Side-chain swaps in a minibinder against a DUF952 protein

The target was a DUF952 domain-containing protein from the Terrabacteria group, and the sequence used here may be just one domain of it. Its binding site combined a partly nonpolar patch with charged residues around the edges. The binder was a helical miniprotein of 91 residues.

Target sequence: MTELLHLALPAEWDAALAAGTYERSTRGKSLAEVGFIHASWPHQVRATAEAFYADLAELVLLRIDPALVGAEIKVEDGFPHIYGALPVEAVREAVPVRRDAAGRLDLPVG

Starting binder sequence: SEEEEAERLRALLSRYFDAIWAYLAIQGRIEMRLERGERAPEEDLRRILEKAREILRIAERIRREFGEGELEESARRILSAAREFLEEVRQ

Folding the sequences together gives this model.
Amino acid sequence: MTELLHLALPAEWDAALAAGTYERSTRGKSLAEVGFIHASWPHQVRATAEAFYADLAELVLLRIDPALVGAEIKVEDGFPHIYGALPVEAVREAVPVRRDAAGRLDLPVG
Amino acid sequence: SEEEEAERLRALLSRYFDAIWAYLAIQGRIEMRLERGERAPEEDLRRILEKAREILRIAERIRREFGEGELEESARRILSAAREFLEEVRQ
Repeated sequence: MTELLHLALPAEWDAALAAGTYERSTRGKSLAEVGFIHASWPHQVRATAEAFYADLAELVLLRIDPALVGAEIKVEDGFPHIYGALPVEAVREAVPVRRDAAGRLDLPVG
Repeated sequence: SEEEEAERLRALLSRYFDAIWAYLAIQGRIEMRLERGERAPEEDLRRILEKAREILRIAERIRREFGEGELEESARRILSAAREFLEEVRQ
């Protein structure tokens, strides 16, 4: 199964590391509010970054192993949705990403 | 009051990001159909542009009422990208 990607705010990822689980969805929404964590396939993540996070210079890209998620993963409207809290152990790599001088996010995919 | 202004801003931001969610869902549905060799639904092609315009209208209101202009700049780029996407899909 292709890895799942999620763009996290750095402070929310730090909080998840302390708590053991990540319970945020896309910007401004929690898992409790929407019922799922909105994730992206690798080919989708740049568009998501530009749509939701254009005004932010730094994010953390979570590279998620779907086999370790535990919760149900449904593909809805072309995007993977994780229906439960994400254990931090399911995140194989948390990559700090920043915008360059032209405003492009330095995503390690593509 | 400051509490009332903060609540209005949060409500507008919630609407803005809800519109972004809807925009990306439409784009994802179109992309899935095209990957399968199918034609994009005409309603989705029309609605993605309408949603991009809604995103811009909300961002313009946020700038006018609260002085935040970065979302409007992002919304203008989303609208431009939506127009380019539609031209590519319809060729």

No binder described here was made or assayed, so all structures and outcomes are computed rather than measured.

In the starting model, the binder's first helix supplied most of the interface. Its F17, I20, W21 and L24 gathered around target F52, with W21 also reaching target T26, F36 and H38. Binder D18 formed a salt bridge with target K29, and binder R29 formed another with target D77. On the third helix, binder I78 rested against target A51 and binder E70 against target D55. Each step below made one swap in the binder and compared the result with the current lead, the best design up to that point.

Step 1. R77F underperformed the starting design in silico. Binder R77, on the third helix, had made no consistent contact with the target, and with phenylalanine there the complex could not be modelled with confidence. Arginine is charged, well hydrated and comfortable in a helix, so an aromatic ring may have been a poor substitute near the acidic target E50. The starting design remained the lead.

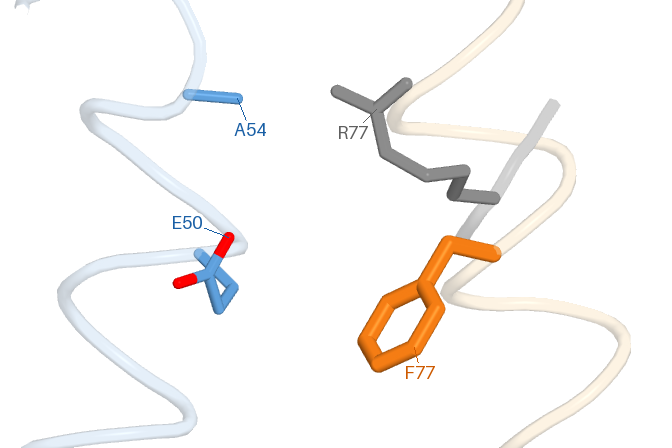
R77F near target E50 and A54, with the old side chain in gray, the new one in orange and target residues in blue. Each close-up shows one of several predicted models, with close polar atoms joined by dashes; a bond that most other predictions lack is treated as absent in the text.

Step 2. M32Q was predicted to be harmless, leaving the design about level with the current lead. Binder M32, on the first helix, had lain against target G78. Glutamine has a similar length but a polar tip, and the tie suggested that methionine's nonpolar character added little here. That reading was tentative, because the variant's placement on the target was uncertain. The swap was not kept.

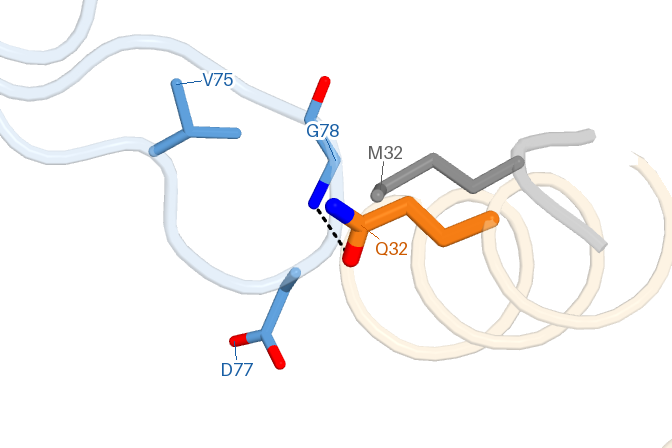
M32Q beside target V75, D77 and G78.

Step 3. L24F was predicted to be harmful. Binder L24 sat in the middle of the first helix's contact face, against the rings of target F52 and F79, and the variant gave no reliable bound model. Phenylalanine is also hydrophobic, but it is larger and more rigid than leucine. The likely lesson was that this space called for a particular shape, and that extra nonpolar surface could not make up for a poor fit. Leucine stayed.

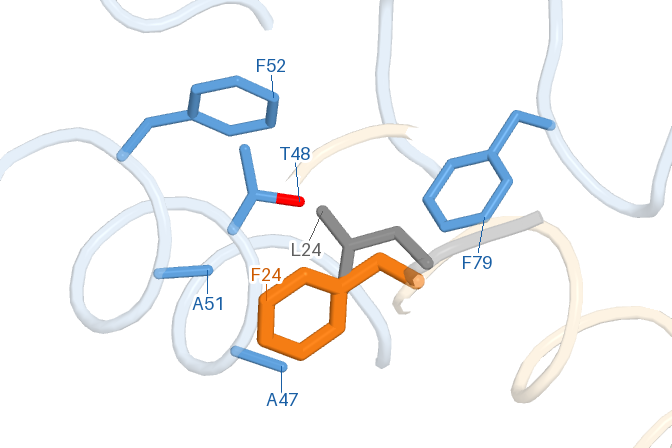
L24F, laid onto the earlier design's pose, among target A47, T48, A51, F52 and F79.

Step 4. E31S made no appreciable difference in silico. Neither the glutamate nor the serine at this first-helix position kept up a contact with the target. Removing a charge and shortening the side chain therefore cost no interaction and created none, as might be expected outside the contact face. The current lead retained E31.

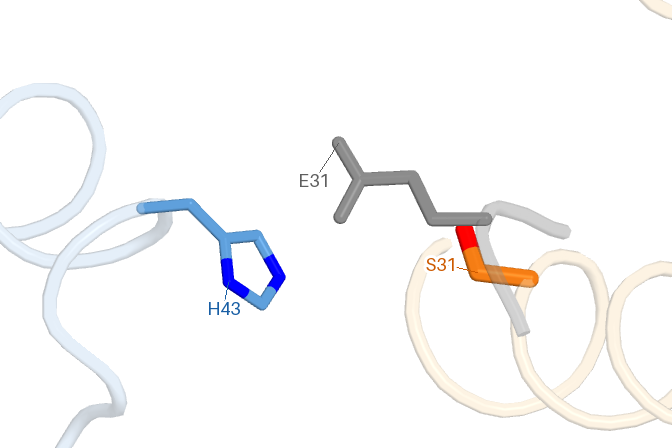
E31S with target H43.

Step 5. With G28K, the design underperformed in silico. Binder G28, on the first helix, had only grazed target D77, G78 and F79, and the lysine variant could not be placed with any certainty. A positive charge near D77 might look attractive, but glycine often marks a spot where two surfaces approach too closely for a side chain. Lysine probably needed more room than was available, and glycine was retained.

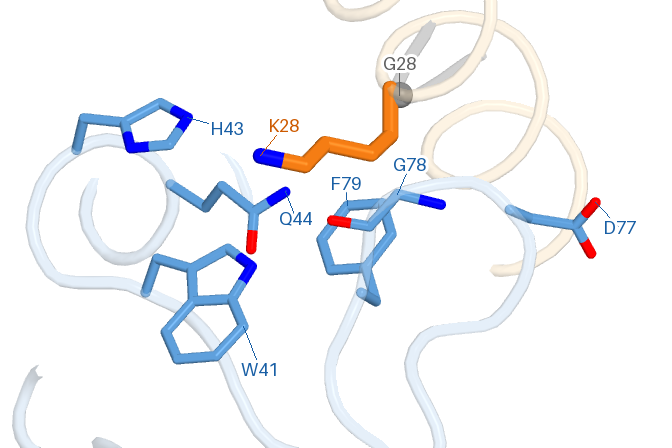
G28K, laid onto the earlier design's pose, with target W41, H43, Q44, D77, G78 and F79.

Step 6. A25G was predicted to be harmful. The methyl group of binder A25, on the first helix, had rested against target D77, and without it no dependable binding arrangement emerged. Glycine both removes that small contact and makes a helix more flexible. Either effect could have contributed, and this swap could not separate them. The starting design was still the lead.

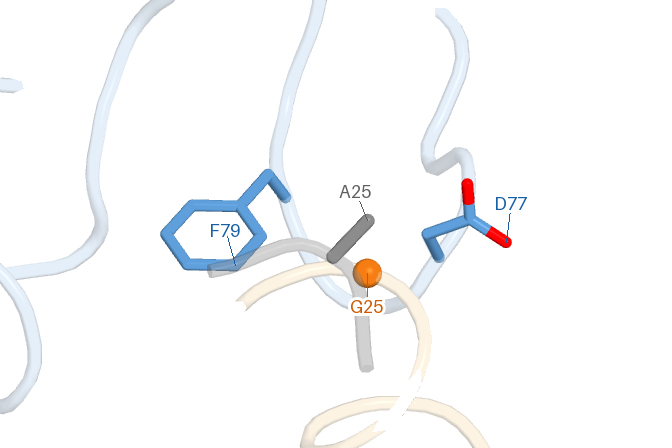
A25G next to target D77 and F79.

Step 7. I78L outperformed the starting design in silico and became the current lead. Binder I78, on the third helix, had touched target A51, whereas the leucine made no persistent target contact in this model. The contacts thus did not explain the gain. Leucine branches farther from the backbone than isoleucine and generally suits a helix better, so the benefit may have arisen within the binder.

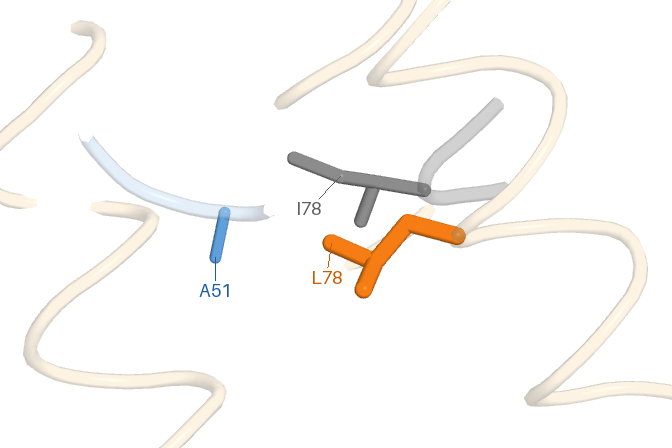
I78L opposite target A51.

Step 8. R77F, now made in the lead carrying L78, was predicted to be very harmful. Here binder R77 lay just within reach of target E50 and A54, and the phenylalanine variant again lacked a trustworthy bound model. Together with step 1, this suggested that a flexible, positive side chain suited the neighbourhood of E50 better than a nonpolar ring, even when direct contact was faint. Arginine was kept.

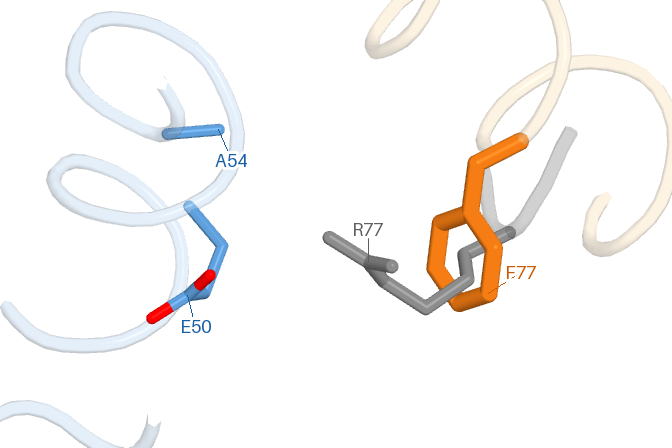
R77F with target E50 and A54.

Step 9. A25G underperformed the current lead by a wide margin in silico. As before, binder A25 had been in contact with target D77, and the position of the glycine variant on the target was unresolved. Seeing a loss in two backgrounds strengthened the inference that the methyl group mattered, whether for contact or for helix stability. A25 remained.

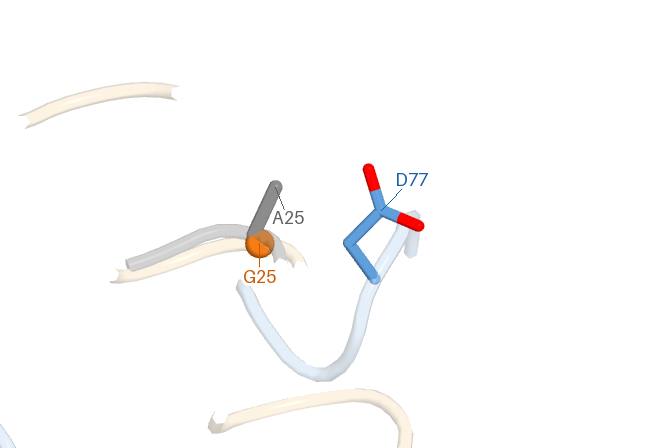
A25G beside target D77.

Step 10. F85Y was predicted to be helpful. Neither ring at this third-helix position had a lasting contact with the target, so the interface offered no direct explanation. Tyrosine preserves the aromatic ring and adds a hydroxyl, which might have suited a partly exposed place in the binder's own fold. The swap was carried forward, and the current lead now held I78L+F85Y.

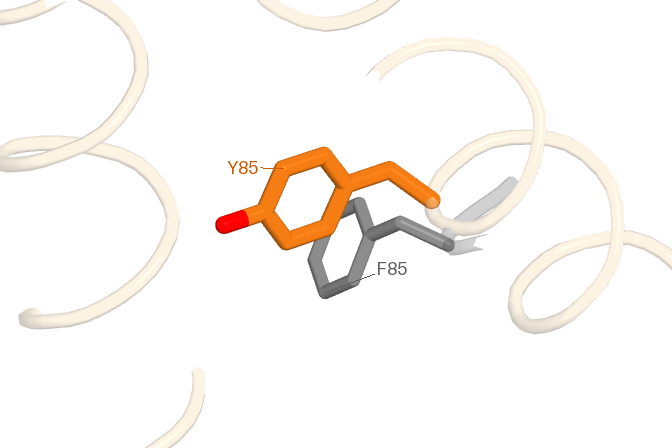
F85Y, with no target residue close enough to be drawn.

Step 11. S14D underperformed in silico. Neither serine nor aspartate at this first-helix position engaged the target consistently, but two things changed elsewhere. A salt bridge that binder R77 made with target E50 in the current lead disappeared, as did the close approach of binder E68 to the like-charged target D55. Aspartate is a poor helix former and would sit one turn from binder D18, so it may have unsettled the helix and affected the interface indirectly. Serine was retained.

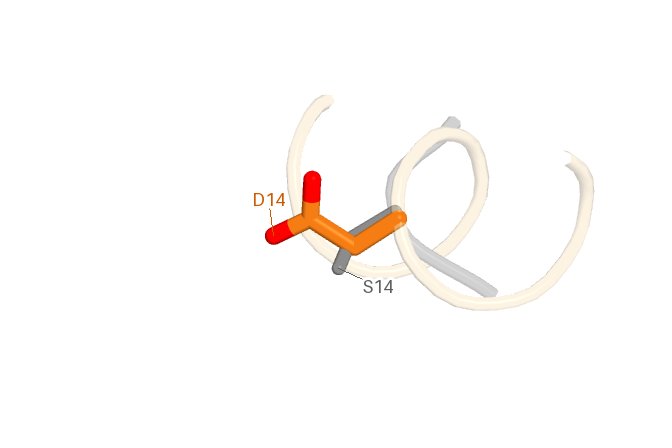
S14D, with no target residue near enough to appear.

Step 12. For E72D, the predicted harm was large. Binder E72, on the third helix, had no regular partner on the target, yet the aspartate variant yielded no credible model of the complex. The contacts did not account for this. The swap preserved the charge and removed only a methylene group, but aspartate favors helices much less than glutamate does, and it may have weakened this part of the fold. The lead was unchanged.

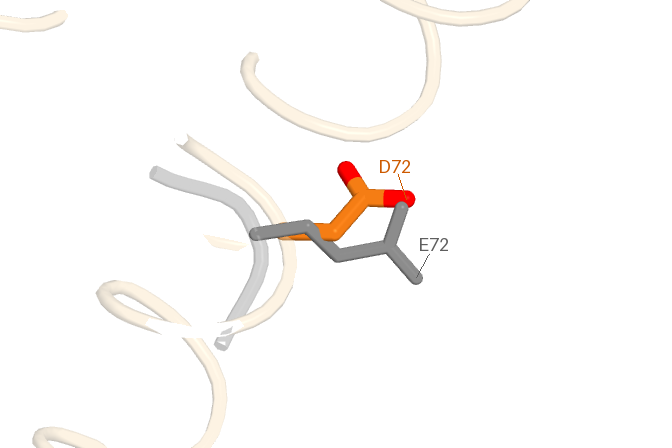
E72D, with no target residue within drawing range.

Step 13. A25L was also predicted to be very harmful. Where binder A25 had fitted against target D77, leucine introduced a bulky nonpolar group, and the binding arrangement became uncertain. Since leucine forms helices well, crowding beside the aspartate was the more plausible cause. With glycine and leucine both losing, the position appeared to need a side chain, but only a very small one. Alanine stayed.

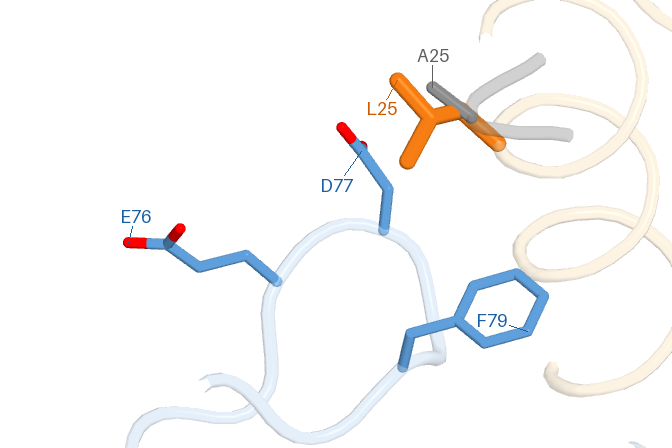
A25L near target E76, D77 and F79.

Step 14. L71E underperformed heavily in silico. Binder L71, on the third helix, lay against target D55 in the current lead, and glutamate did not maintain that contact. Binder E68, in the preceding loop, also ceased to lie close to D55. With binder E68 and E70 already nearby, another negative charge may have pushed this region away from the target's aspartate, and the binder may have missed leucine's nonpolar bulk as well. The swap was dropped.

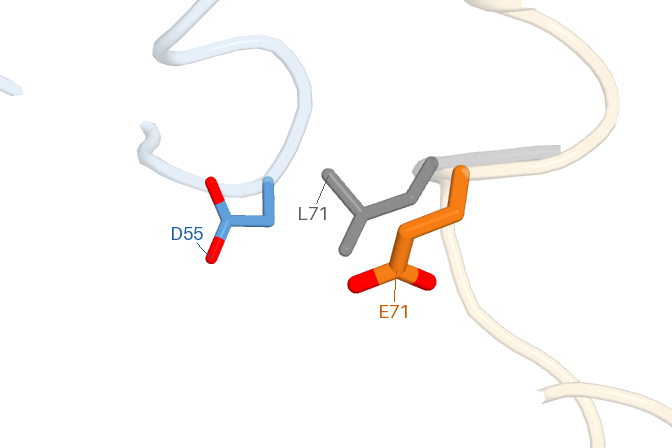
L71E facing target D55.

Step 15. F17E was predicted to be harmful. Binder F17, on the first helix, had leaned on target R27 and F52. Glutamate kept the F52 contact, lost R27, and reached target K29 to form a salt bridge. The binder also moved: its W21 gained target T48 and F79 but lost F36, its R29 no longer rested on target D77, and its M32 left target G78. The new ion pair evidently did not compensate, perhaps because a carboxylate was a poor neighbour for the ring of F52. The current lead kept F17.

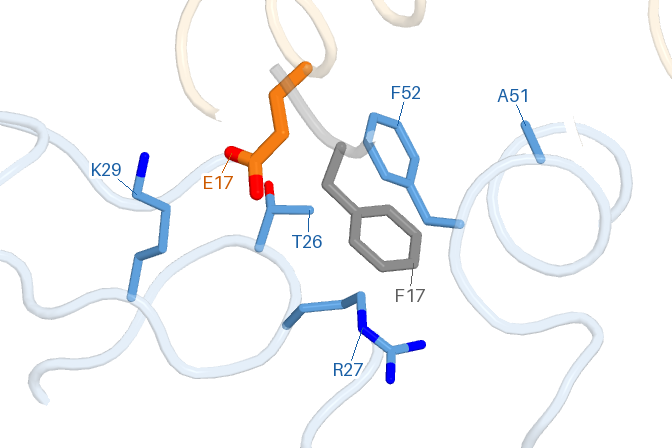
F17E among target T26, R27, K29, A51 and F52.

Step 16. F17Y likewise underperformed in silico. Tyrosine preserved the contacts with target R27 and F52 and added a hydrogen bond to R27. Elsewhere, the salt bridge between binder R77 and target E50 was lost, and binder E68 was no longer close to target D55. A bigger, more polar ring may have disturbed the seating of the binder, so an extra hydrogen bond did not amount to a better design. Tyrosine was not adopted.

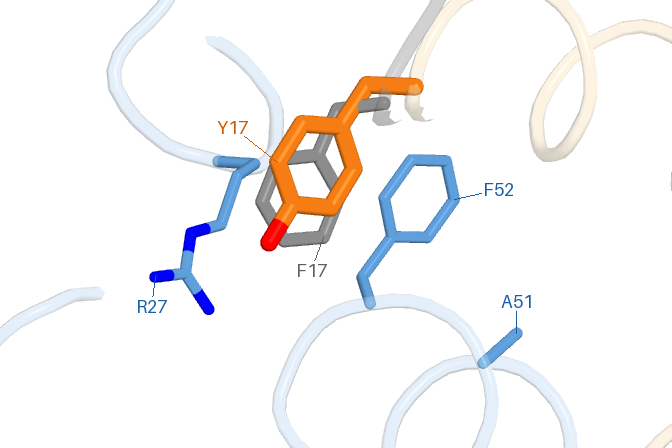
F17Y with target R27, A51 and F52.

Step 17. L78V was predicted to be harmful. In the current lead, binder L78 did reach target A51, while the shorter valine did not do so reliably. Lost reach could not be the whole account, since isoleucine had touched A51 and still fared worse than leucine. Valine and isoleucine both branch next to the backbone, which pointed to leucine's shape and helix preference as the common explanation. L78 was retained.

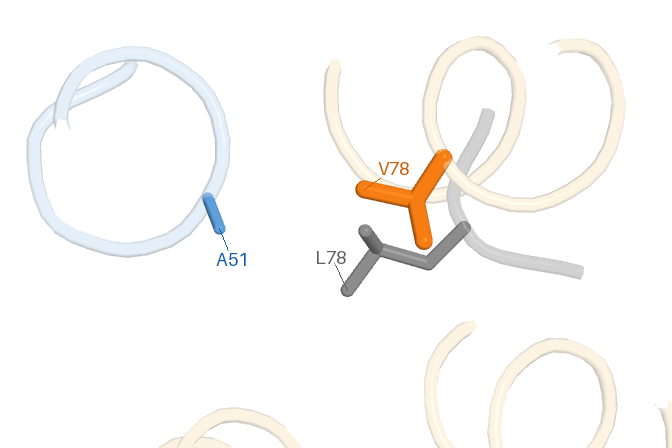
L78V opposite target A51.

Step 18. F17V outperformed the current lead by a large margin in silico. Valine kept the contacts that phenylalanine had made with target R27 and F52, and added target T26 and K29. The binder settled into a different position, in which its L13 met target R27, its S14 hydrogen-bonded to target K29, and its Y16 hydrogen-bonded to the backbone of target A51. In exchange, binder W21 lost target F36, and binder R29 lost its contact and salt bridge with target D77. A compact nonpolar side chain probably let this stretch of helix sit closer than either aromatic ring had, without the charge of glutamate. F17V joined the lead.

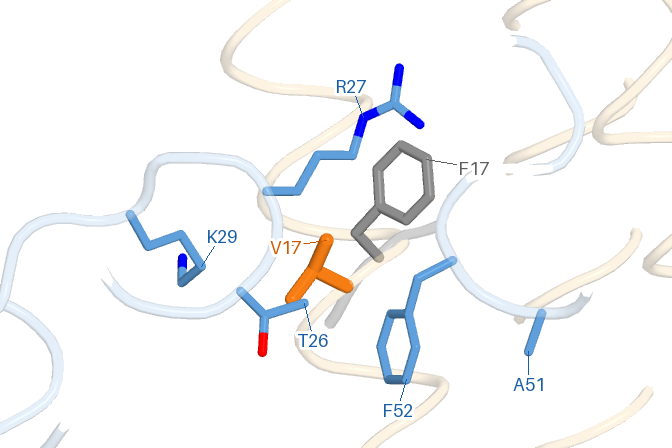
F17V among target T26, R27, K29, A51 and F52.

Step 19. S14D, made in the lead carrying V17, was predicted to be very harmful. Binder S14 now had a hydrogen bond to target K29 to lose, and the aspartate variant could not be positioned convincingly. Aspartate might have been expected to pair with that lysine, but binder D18 already did so, and the acidic target E33 was nearby. Crowded negative charge may have added to the helix penalty suggested in step 11. Serine stayed.

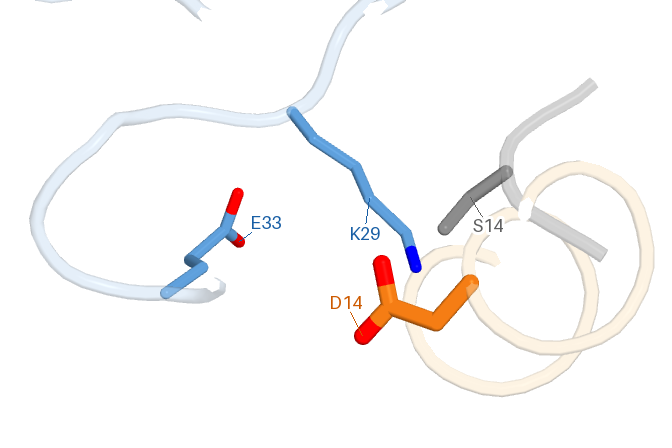
S14D near target K29 and E33.

The best design overall was the lead from step 18, carrying F17V+I78L+F85Y. It far outperformed the starting design in silico, and its interface was predicted with confidence.

Final binder sequence: SEEEEAERLRALLSRYVDAIWAYLAIQGRIEMRLERGERAPEEDLRRILEKAREILRIAERIRREFGEGELEESARRLLSAAREYLEEVRQ

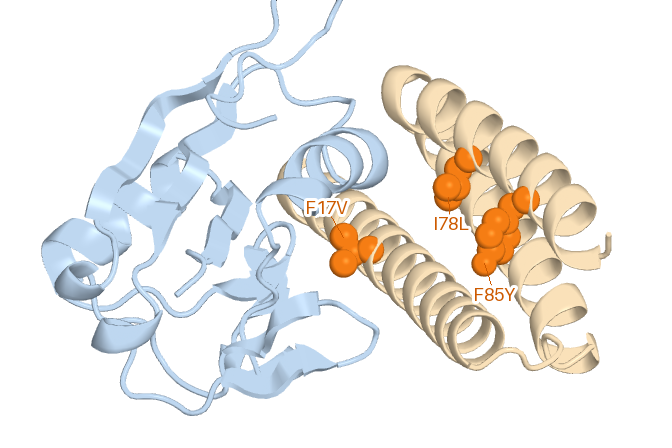
The whole final complex, with the target in pale blue, the binder in pale orange and the side chains that differ from the start as orange spheres.

For this target, the predictions favored a closely fitted nonpolar face on the binder's first helix. Binder V17, I20, W21 and L24 surrounded target F52, with W21 and L24 also meeting target F79 and W21 hydrogen-bonding to target T26. Binder position 17 did best with a compact hydrophobic residue, 24 with leucine, 25 with alanine and 28 with glycine. Around this face, binder S14 and D18 engaged target K29, binder L13 met target R27, and binder Y16 bonded to the backbone of target A51. I20, W21 and D18 were among the residues never swapped, so their roles rested on modelled contacts alone.

The third helix supplied a second contact strip, with binder E70 and L71 against target A54 and D55, and binder S74 hydrogen-bonded to the backbone of target E50. The predictions also favored binder E72, R77, L78 and Y85 over the alternatives tried, although none was a steady contact in the final model. They argued against extra bulk at binder positions 24, 25 and 28, glycine at 25, an aromatic ring or glutamate at 17, phenylalanine at 77, new negative charge at 14 or 71, and aspartate at 72. Good fit and helix-friendly residues generally appeared to count for more than one added salt bridge or hydrogen bond.